The ASCH domain-containing protein from the Terrabacteria group posed a problem of mixed chemistry. Its site combined aliphatic and aromatic side chains with amides and charges of both signs, spread over strands, loops and helices. A binder covering such a surface had to balance the gain from burying nonpolar groups against the cost of stripping water from polar ones.

The target sequence was: MVHQMGLYGEYFKAIKDGKKTVEVRLNDEKRREIKVGDTIEFIKVPEQDDSLLVKVTELRRYDTFKDMYQDIPFKELDGEGWTMEEMIKGTYEIYTPEQENEWGTLAITIKY

The starting design, a helical minibinder of 89 residues, was: MTFEESLKEFLDLGEEFSKSPQVNIKLVTEFVPYFEGKDKSEITIQQLEIVLDFVEEALHNYNLTEKDREILEKFVKRVKDMITFLEEN

This is the structural model for those sequences.
């Protein structure tokens, strides 16, 4: 099964360069449809002028992003050298604590 | 409603969202400039489906005011109308 989703350019480049092997999302209804072995087509946003295909190799669910970041090495998230505080701050620029509380979080391990 | 009327309303609603201080709402509006000045031959179903995915995520995941919810629902309908037009033509 192929899932299309947008990916901001800095993360898009990080996957393409091999610096990011784990993508981070809310575990919302759409993300809950993803299965190990599925394909994701990431569309570079907002430009929508490039795409890449990855295979889902692992799915890990956490109640909070903090729990996730305590379990997954930051280098897999393109966060090498970042502190926990910096990672959480950057995450909450996209998602809210209310979304985190309602849905929980999903770490998607991908192979480019 | 014509494709052009739907596109115009999409652009106008995007301007309305640009006034929101909420980060997630502002992210939805970042798509809008990439559709300005285009006609139906320059816009693809795939482009609109990616926008729809983001906007529907906002509708379901955000704690929205009634005003923001109403505007967002109109935005979704205009995007769906444009997709339907392109599928039929």
């Amino acid at each position: 099964m192929v899932h299309q989703m947008g990916l901001y350019g800095e993360y898009f480049k990080a996957i393409k360069d091999g610096k990011k092997t784990v993508e981070v999302r809310l575990n919302d209804e759409k993300r809950r449809e993803i299965k190990v072995g599925d394909t994701i087509e990431f569309i570079k946003v907002p430009e929508q002028d490039d795409s890449l295909l990855v295979k889902v190799t692992e799915l890990r669910r956490y109640d909070t992003f903090k729990d996730m970041y305590q379990d997954i090495p930051f280098k897999e998230l393109d966060g090498e050298g970042w502190t926990m505080e910096e990672m959480i701050k950057g995450t909450y620029e996209i998602y809210t604590p209310e979304q985190e509380n309602e849905w929980g979080t999903l770490a998607i391990t991908i192979k480019y | 409603m014509t494709f052009e009327e739907s596109l115009k309303e999409f652009l106008d609603l995007g301007e309305e969202f640009s006034k929101s201080p909420q980060v997630n709402i502002k992210l939805v509006t970042e798509f809008v400039p990439y559709f300005e000045g285009k006609d139906k031959s320059e816009i693809t179903i795939q482009q609109l489906e990616i926008v729809l995915d983001f906007v529907e995520e906002a509708l379901h995941n955000y704690n929205l005011t009634e005003k923001d919810r109403e505007i967002l629902e109109k935005f979704v309908k205009r995007v769906k109308d444009m997709i339907t037009f392109l599928e039929e033509n």

All structures here were modeled, and every effect on binding was computed rather than measured. Each mutant was made from, and compared with, the best design so far, called the baseline. The starting design met the target mainly through its second and third helices.

The first mutant swapped F to L at position 17, in the binder's first helix, where the phenylalanine had no steady contact with the target. The swap was predicted to be neutral, and the baseline was kept. Leucine made no steady contact either, although binder V23 lost its packing against target E93. The position apparently accepted either hydrophobic side chain.

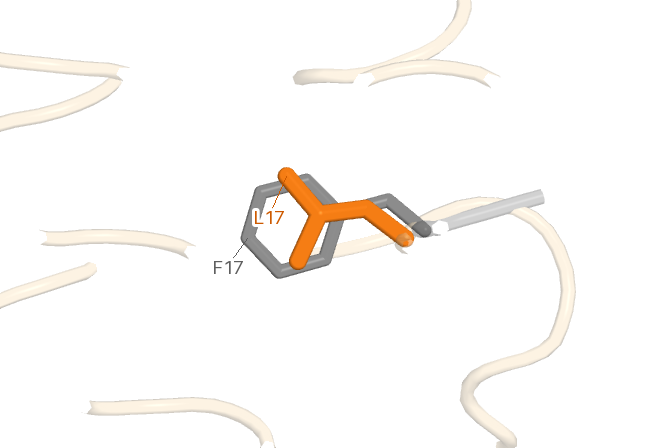
The F to L swap at position 17, with the old binder laid onto the new pose, the old side chain gray and the new one orange; target residues, blue in close-ups, were too distant to be drawn. Only one of the repeated predictions is pictured each time, with dashes for its possible hydrogen bonds; only those that persist from model to model count as bonds in the text.

N to Y at position 61 placed a large ring in the loop after the third helix, where the asparagine had rested against target W103. The mutant underperformed in silico. It could not be placed on the target with confidence, so its contacts were unknown, but tyrosine may have been too bulky for the space beside the tryptophan.

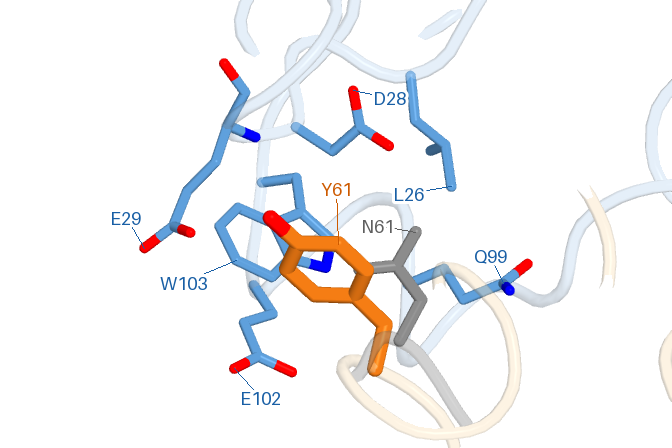
The N to Y swap at position 61, laid onto the earlier design's pose, with target L26, D28, E29, Q99, E102 and W103.

D to G at position 53 removed a third-helix side chain that had packed against target K30 and formed a salt bridge with it. Computed binding went down sharply, and no reliable pose emerged. Loss of the charge pair was one plausible cause. Another was glycine itself, whose flexible backbone tends to weaken a helix.

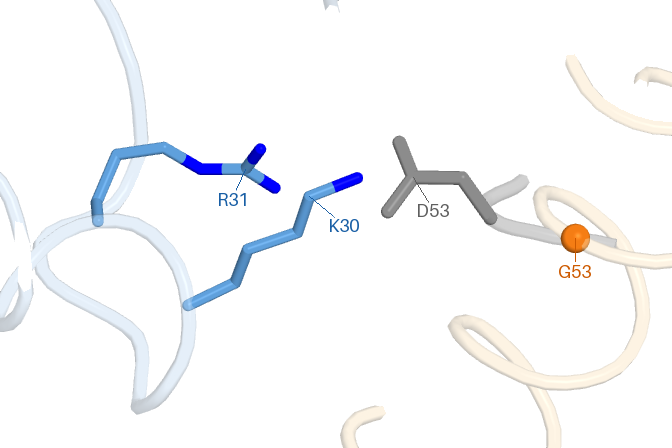
The D to G swap at position 53, with target K30 and R31.

The same aspartate, the partner of target K30, was then swapped D to S at position 53. This was predicted to destabilize the complex severely, and the binding mode was again uncertain. Serine is less flexible than glycine and can form hydrogen bonds, but it carries no charge. Taken together, the two mutants suggested that the missing carboxylate mattered most.

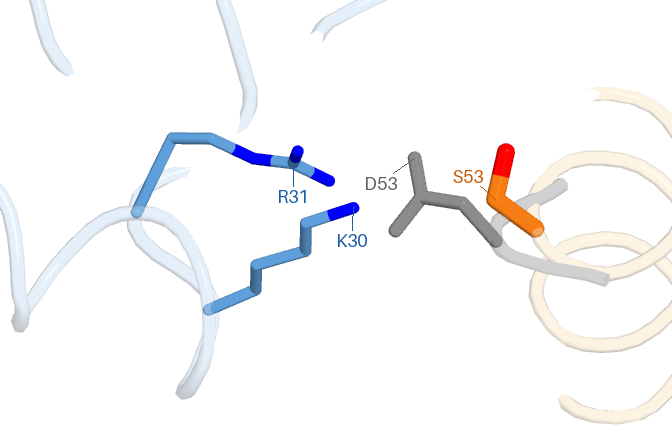
The D to S swap at position 53, with target K30 and R31.

Q to A at position 47 trimmed a residue early in the third helix that had lain against target Q48 and shared a backbone hydrogen bond with it. The mutant was inferior by the score and gave no trustworthy pose. Because alanine retains the backbone groups, the likelier loss was the packing supplied by the longer side chain.

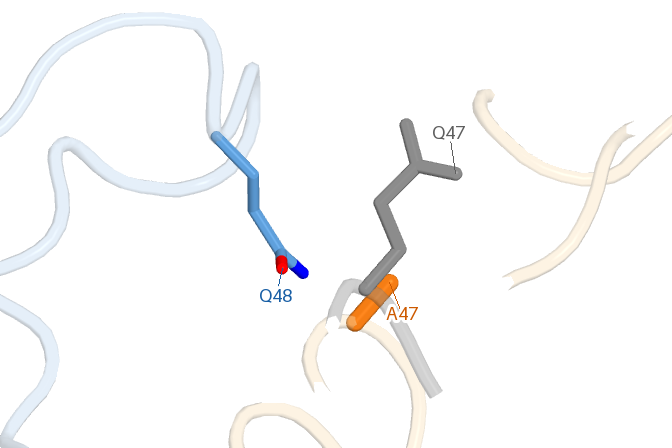
The Q to A swap at position 47, with target Q48.

The next mutant combined E to Y at position 30, F to Q at position 31 and Q to N at position 46. In the binder's second helix, E30 had only grazed target P46, while F31 had packed against target V45, P46 and Q48. Binder Q46 had made glancing contact with target Q4, I43 and Q48. The combination was predicted to be deleterious, and its placement was unresolved. Putting a polar amide against valine and proline was a reasonable suspect, though the swaps could not be judged separately.

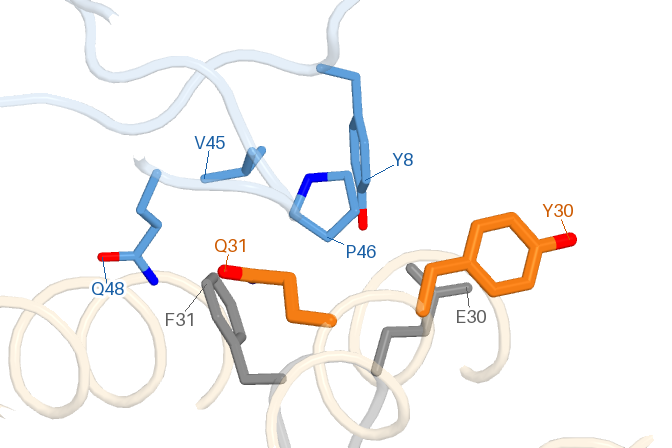
The F to Q swap at position 31 and E to Y swap at position 30, with target Y8, V45, P46 and Q48.

E to D at position 57 shortened a third-helix acid that had formed a salt bridge with target R31 while sitting near the like charge of target D28. Computed binding went down, and the starting design remained the baseline. No dependable pose was available, but aspartate may have kept the repulsion while reaching the arginine less easily.

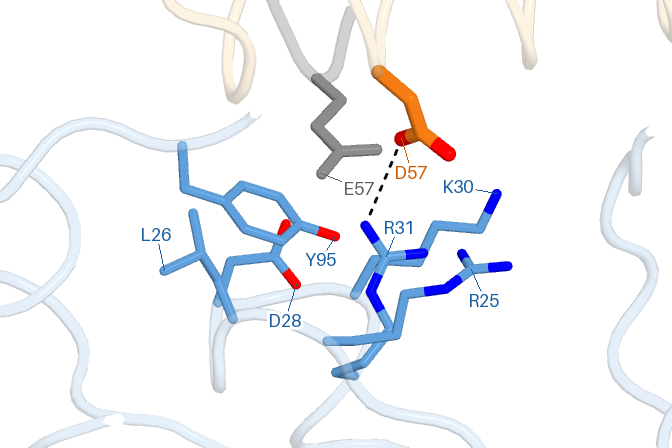
The E to D swap at position 57, with target R25, L26, D28, K30, R31 and Y95.

Another mutant joined F to L at position 17, N to S at position 24 and E to M at position 57. Binder F17 had lacked steady target contacts, N24 had hydrogen bonded to target Q99 and the backbone of target I94, and E57 had lain near target D28 and R31. This mutant outperformed the baseline in silico, and all three swaps were carried forward.

Neither L17 nor S24 touched the target steadily, but M57 packed against target L26 and W103 and made a backbone hydrogen bond with target Q99. Binder Q46 gained packing with target I43, while binder V23, L27 and D53 lost theirs with target E93, Y8 and K30, respectively. Methionine plausibly helped by relieving charge repulsion and covering nonpolar surface, although no mutant isolated its contribution.

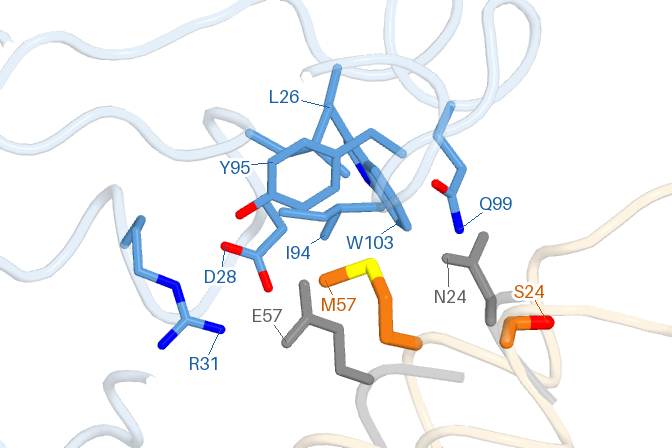
The E to M swap at position 57 and N to S swap at position 24, with target L26, D28, R31, I94, Y95, Q99 and W103.

On this baseline, Q to Y at position 47, M to A at position 57 and H to F at position 60 were made together. Binder Q47 had engaged target Q48, M57 had met target L26, Q99 and W103, and H60 had leaned on target W103. The set was predicted to be strongly deleterious. Y47 still packed against target Q48 and now hydrogen bonded to the backbone of target P46, and F60 spread over target Q99, E102 and W103. A57 kept the backbone hydrogen bond but lost the methionine's packing. That loss may have outweighed the new contacts, but the other swaps could also have contributed.

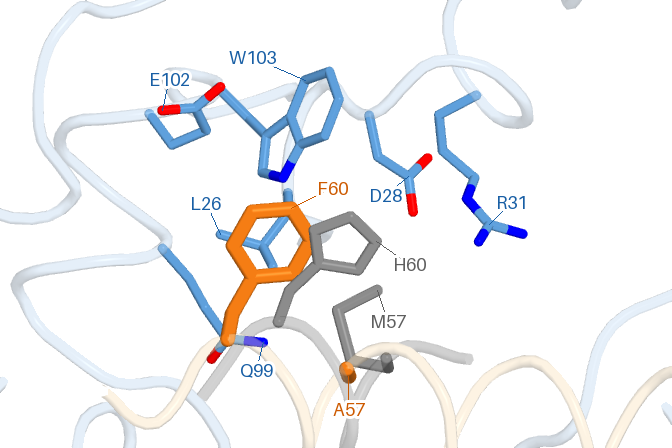
The H to F swap at position 60 and M to A swap at position 57, with target L26, D28, R31, Q99, E102 and W103.

F to Y at position 31 added a hydroxyl to the ring that had lain against target V45, P46 and Q48. Computed binding fell steeply, and the model settled on no convincing arrangement. The hydroxyl may have clashed in a close-fitting site, or been buried without a hydrogen-bonding partner.

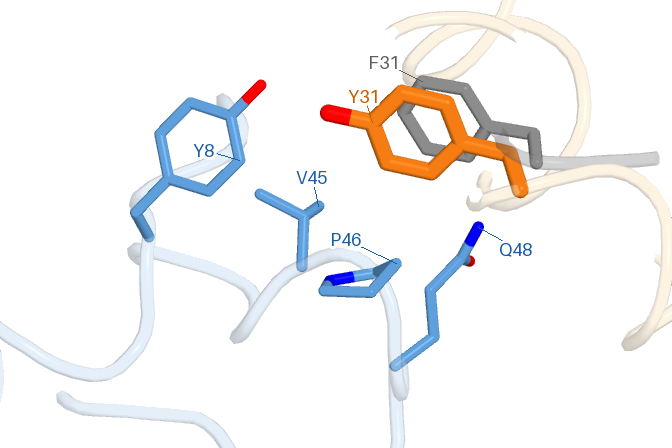
The F to Y swap at position 31, with target Y8, V45, P46 and Q48.

I to A at position 50 cut back a third-helix side chain that had contacted target M5, I43 and Q48. The mutant was far inferior by the score and could not be positioned reliably. A methyl group probably could not fill the space that isoleucine had occupied over the target's strands.

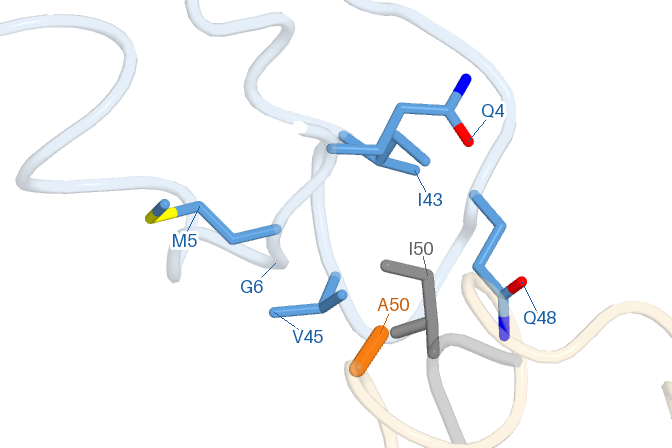
The I to A swap at position 50, with target Q4, M5, G6, I43, V45 and Q48.

F to V at position 31 exchanged the ring on target V45, P46 and Q48 for a small branched side chain. The swap was predicted to destabilize the complex. Valine packed against target Y8 in place of those partners, and binder Q46 lost its packing with target I43. Hydrophobic character alone seemed insufficient: the glutamine, tyrosine and valine mutants were all consistent with a preference for a flat, wholly nonpolar ring.

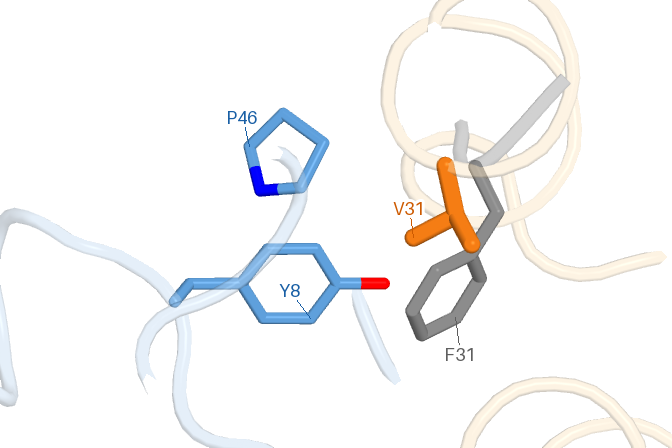
The F to V swap at position 31, with the old binder laid onto the new pose, beside target Y8 and P46.

E to N at position 30 replaced an acid, which in this baseline packed against target P46, with a shorter neutral amide. The swap was predicted to be beneficial and entered the baseline. N30 kept the proline contact and added a hydrogen bond to target Y8. Binder V23, L27 and D53 regained their packing with target E93, Y8 and K30. Meanwhile, D53 lost both its proximity to target D28 and a salt bridge with target R31, and binder Q46 ceased to pack against target I43. The new hydrogen bond may have seated the second helix better, though contacts shifted across much of the interface.

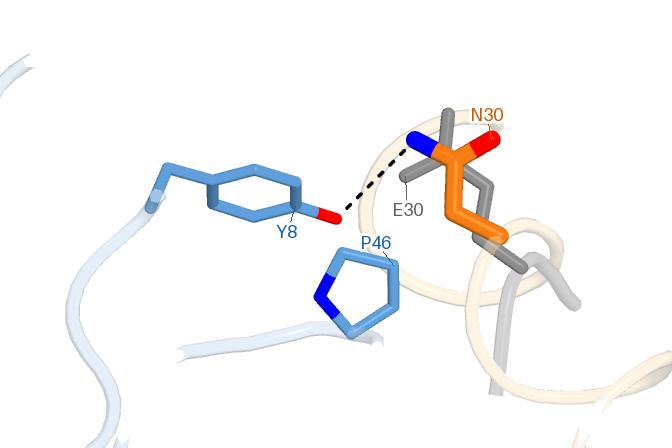
The E to N swap at position 30, with target Y8 and P46.

Q to N at position 22 shortened a binder loop residue that had no lasting contact with the target. Computed binding was essentially unchanged, and the swap was not retained. Asparagine also stayed clear of the target, while binder M57 picked up packing with target W103, a contact that came and went among the models. A conservative change outside the interface seemed to matter little.

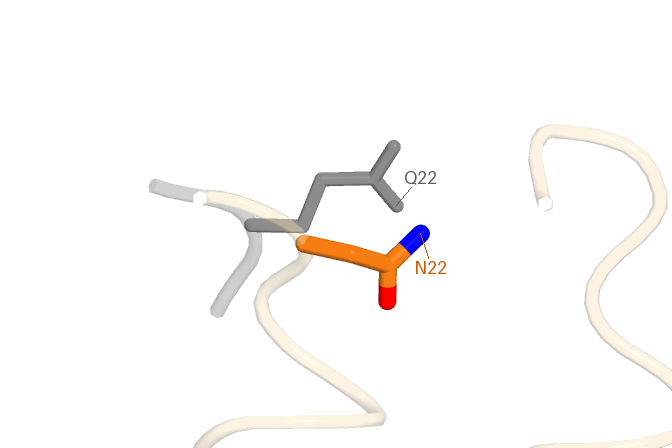
The Q to N swap at position 22, with no target residue near enough to be drawn.

V to G at position 55 removed a third-helix side chain that had made no steady target contact. The mutant was superior by the score and became the baseline. Glycine formed no steady contact of its own, but binder D53 regained its salt bridge with target R31, M57 packed against target W103, and H60 gained a backbone hydrogen bond with target Q99. The helix may have settled differently, but contacts at position 55 did not explain the result, and glycine usually disfavors helices.

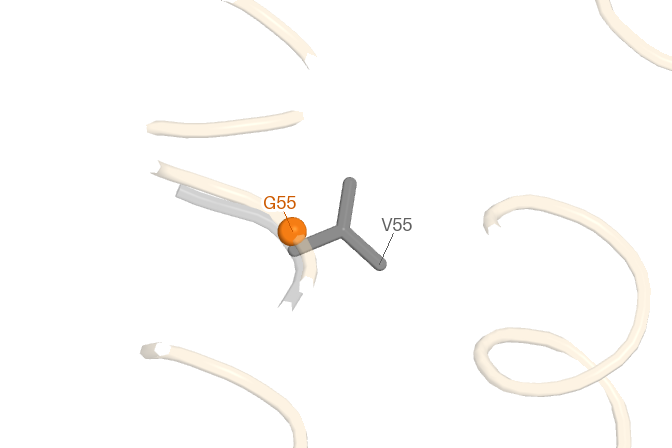
The V to G swap at position 55, with no target residue near enough to be drawn.

H to W at position 60 enlarged a ring that had packed against target Q99 and W103, in a residue that also shared a backbone hydrogen bond with that glutamine. The swap was predicted to be neutral, so histidine stayed. Tryptophan covered target Q99, E102 and W103 but lacked the hydrogen bond, and binder I50 and M57 lost packing with target Q4 and W103, respectively. The gains and losses appeared to cancel.

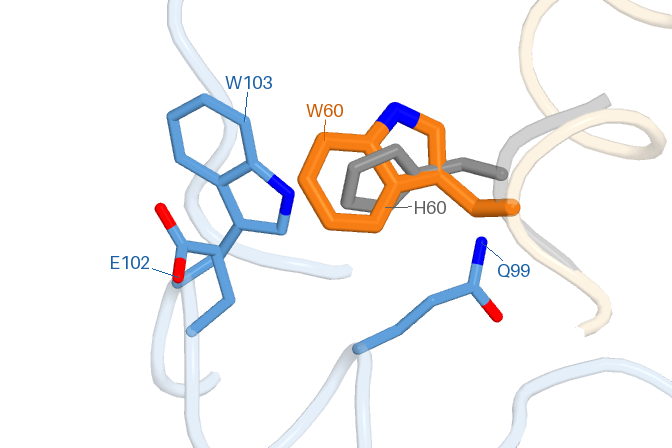
The H to W swap at position 60, with target Q99, E102 and W103.

The best design overall carried F to L at position 17, N to S at position 24, E to N at position 30, V to G at position 55 and E to M at position 57. It far outperformed the starting design in silico, and its interface was modeled with confidence.

Its sequence was: MTFEESLKEFLDLGEELSKSPQVSIKLVTNFVPYFEGKDKSEITIQQLEIVLDFGEMALHNYNLTEKDREILEKFVKRVKDMITFLEEN

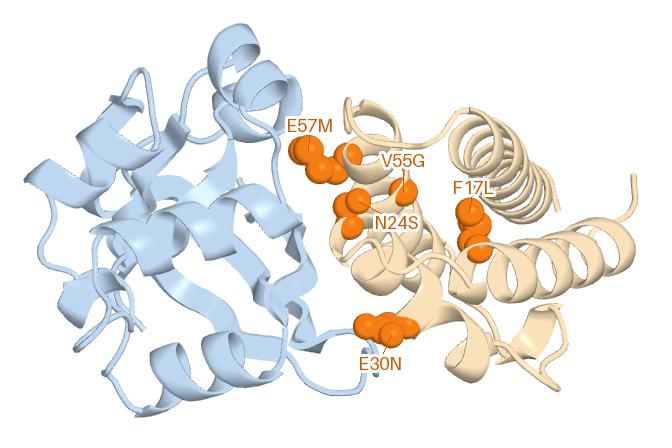
The whole final complex, with the target pale blue, the binder pale orange and the side chains that differed from the start as orange spheres.

For this target, the predictions favored closely fitted nonpolar side chains supported by specific polar contacts. On the binder's second helix, they favored phenylalanine at position 31 against target V45, P46 and Q48, and a short neutral amide at position 30 to hydrogen bond with target Y8. Binder V23, L27 and Y34 extended this face, though they were never varied.

On the third helix, the predictions favored glutamine at position 47 against target Q48, a bulky aliphatic residue at position 50 over target M5 and I43, and a carboxylate at position 53 facing target K30 and R31. Binder F54, also unvaried, covered target G6, Y8 and V45. A long, uncharged side chain appeared to suit position 57, between target L26, D28 and W103, although that evidence came from combined swaps. Position 60 accepted histidine or tryptophan, and glycine was preferred to valine at position 55 for reasons that remained unclear.

The predictions weighed most heavily against removing the acid at binder position 53, shrinking position 50 or adding a hydroxyl at position 31. They also disfavored valine at position 31, alanine at position 47, a shorter acid at position 57 and tyrosine at position 61.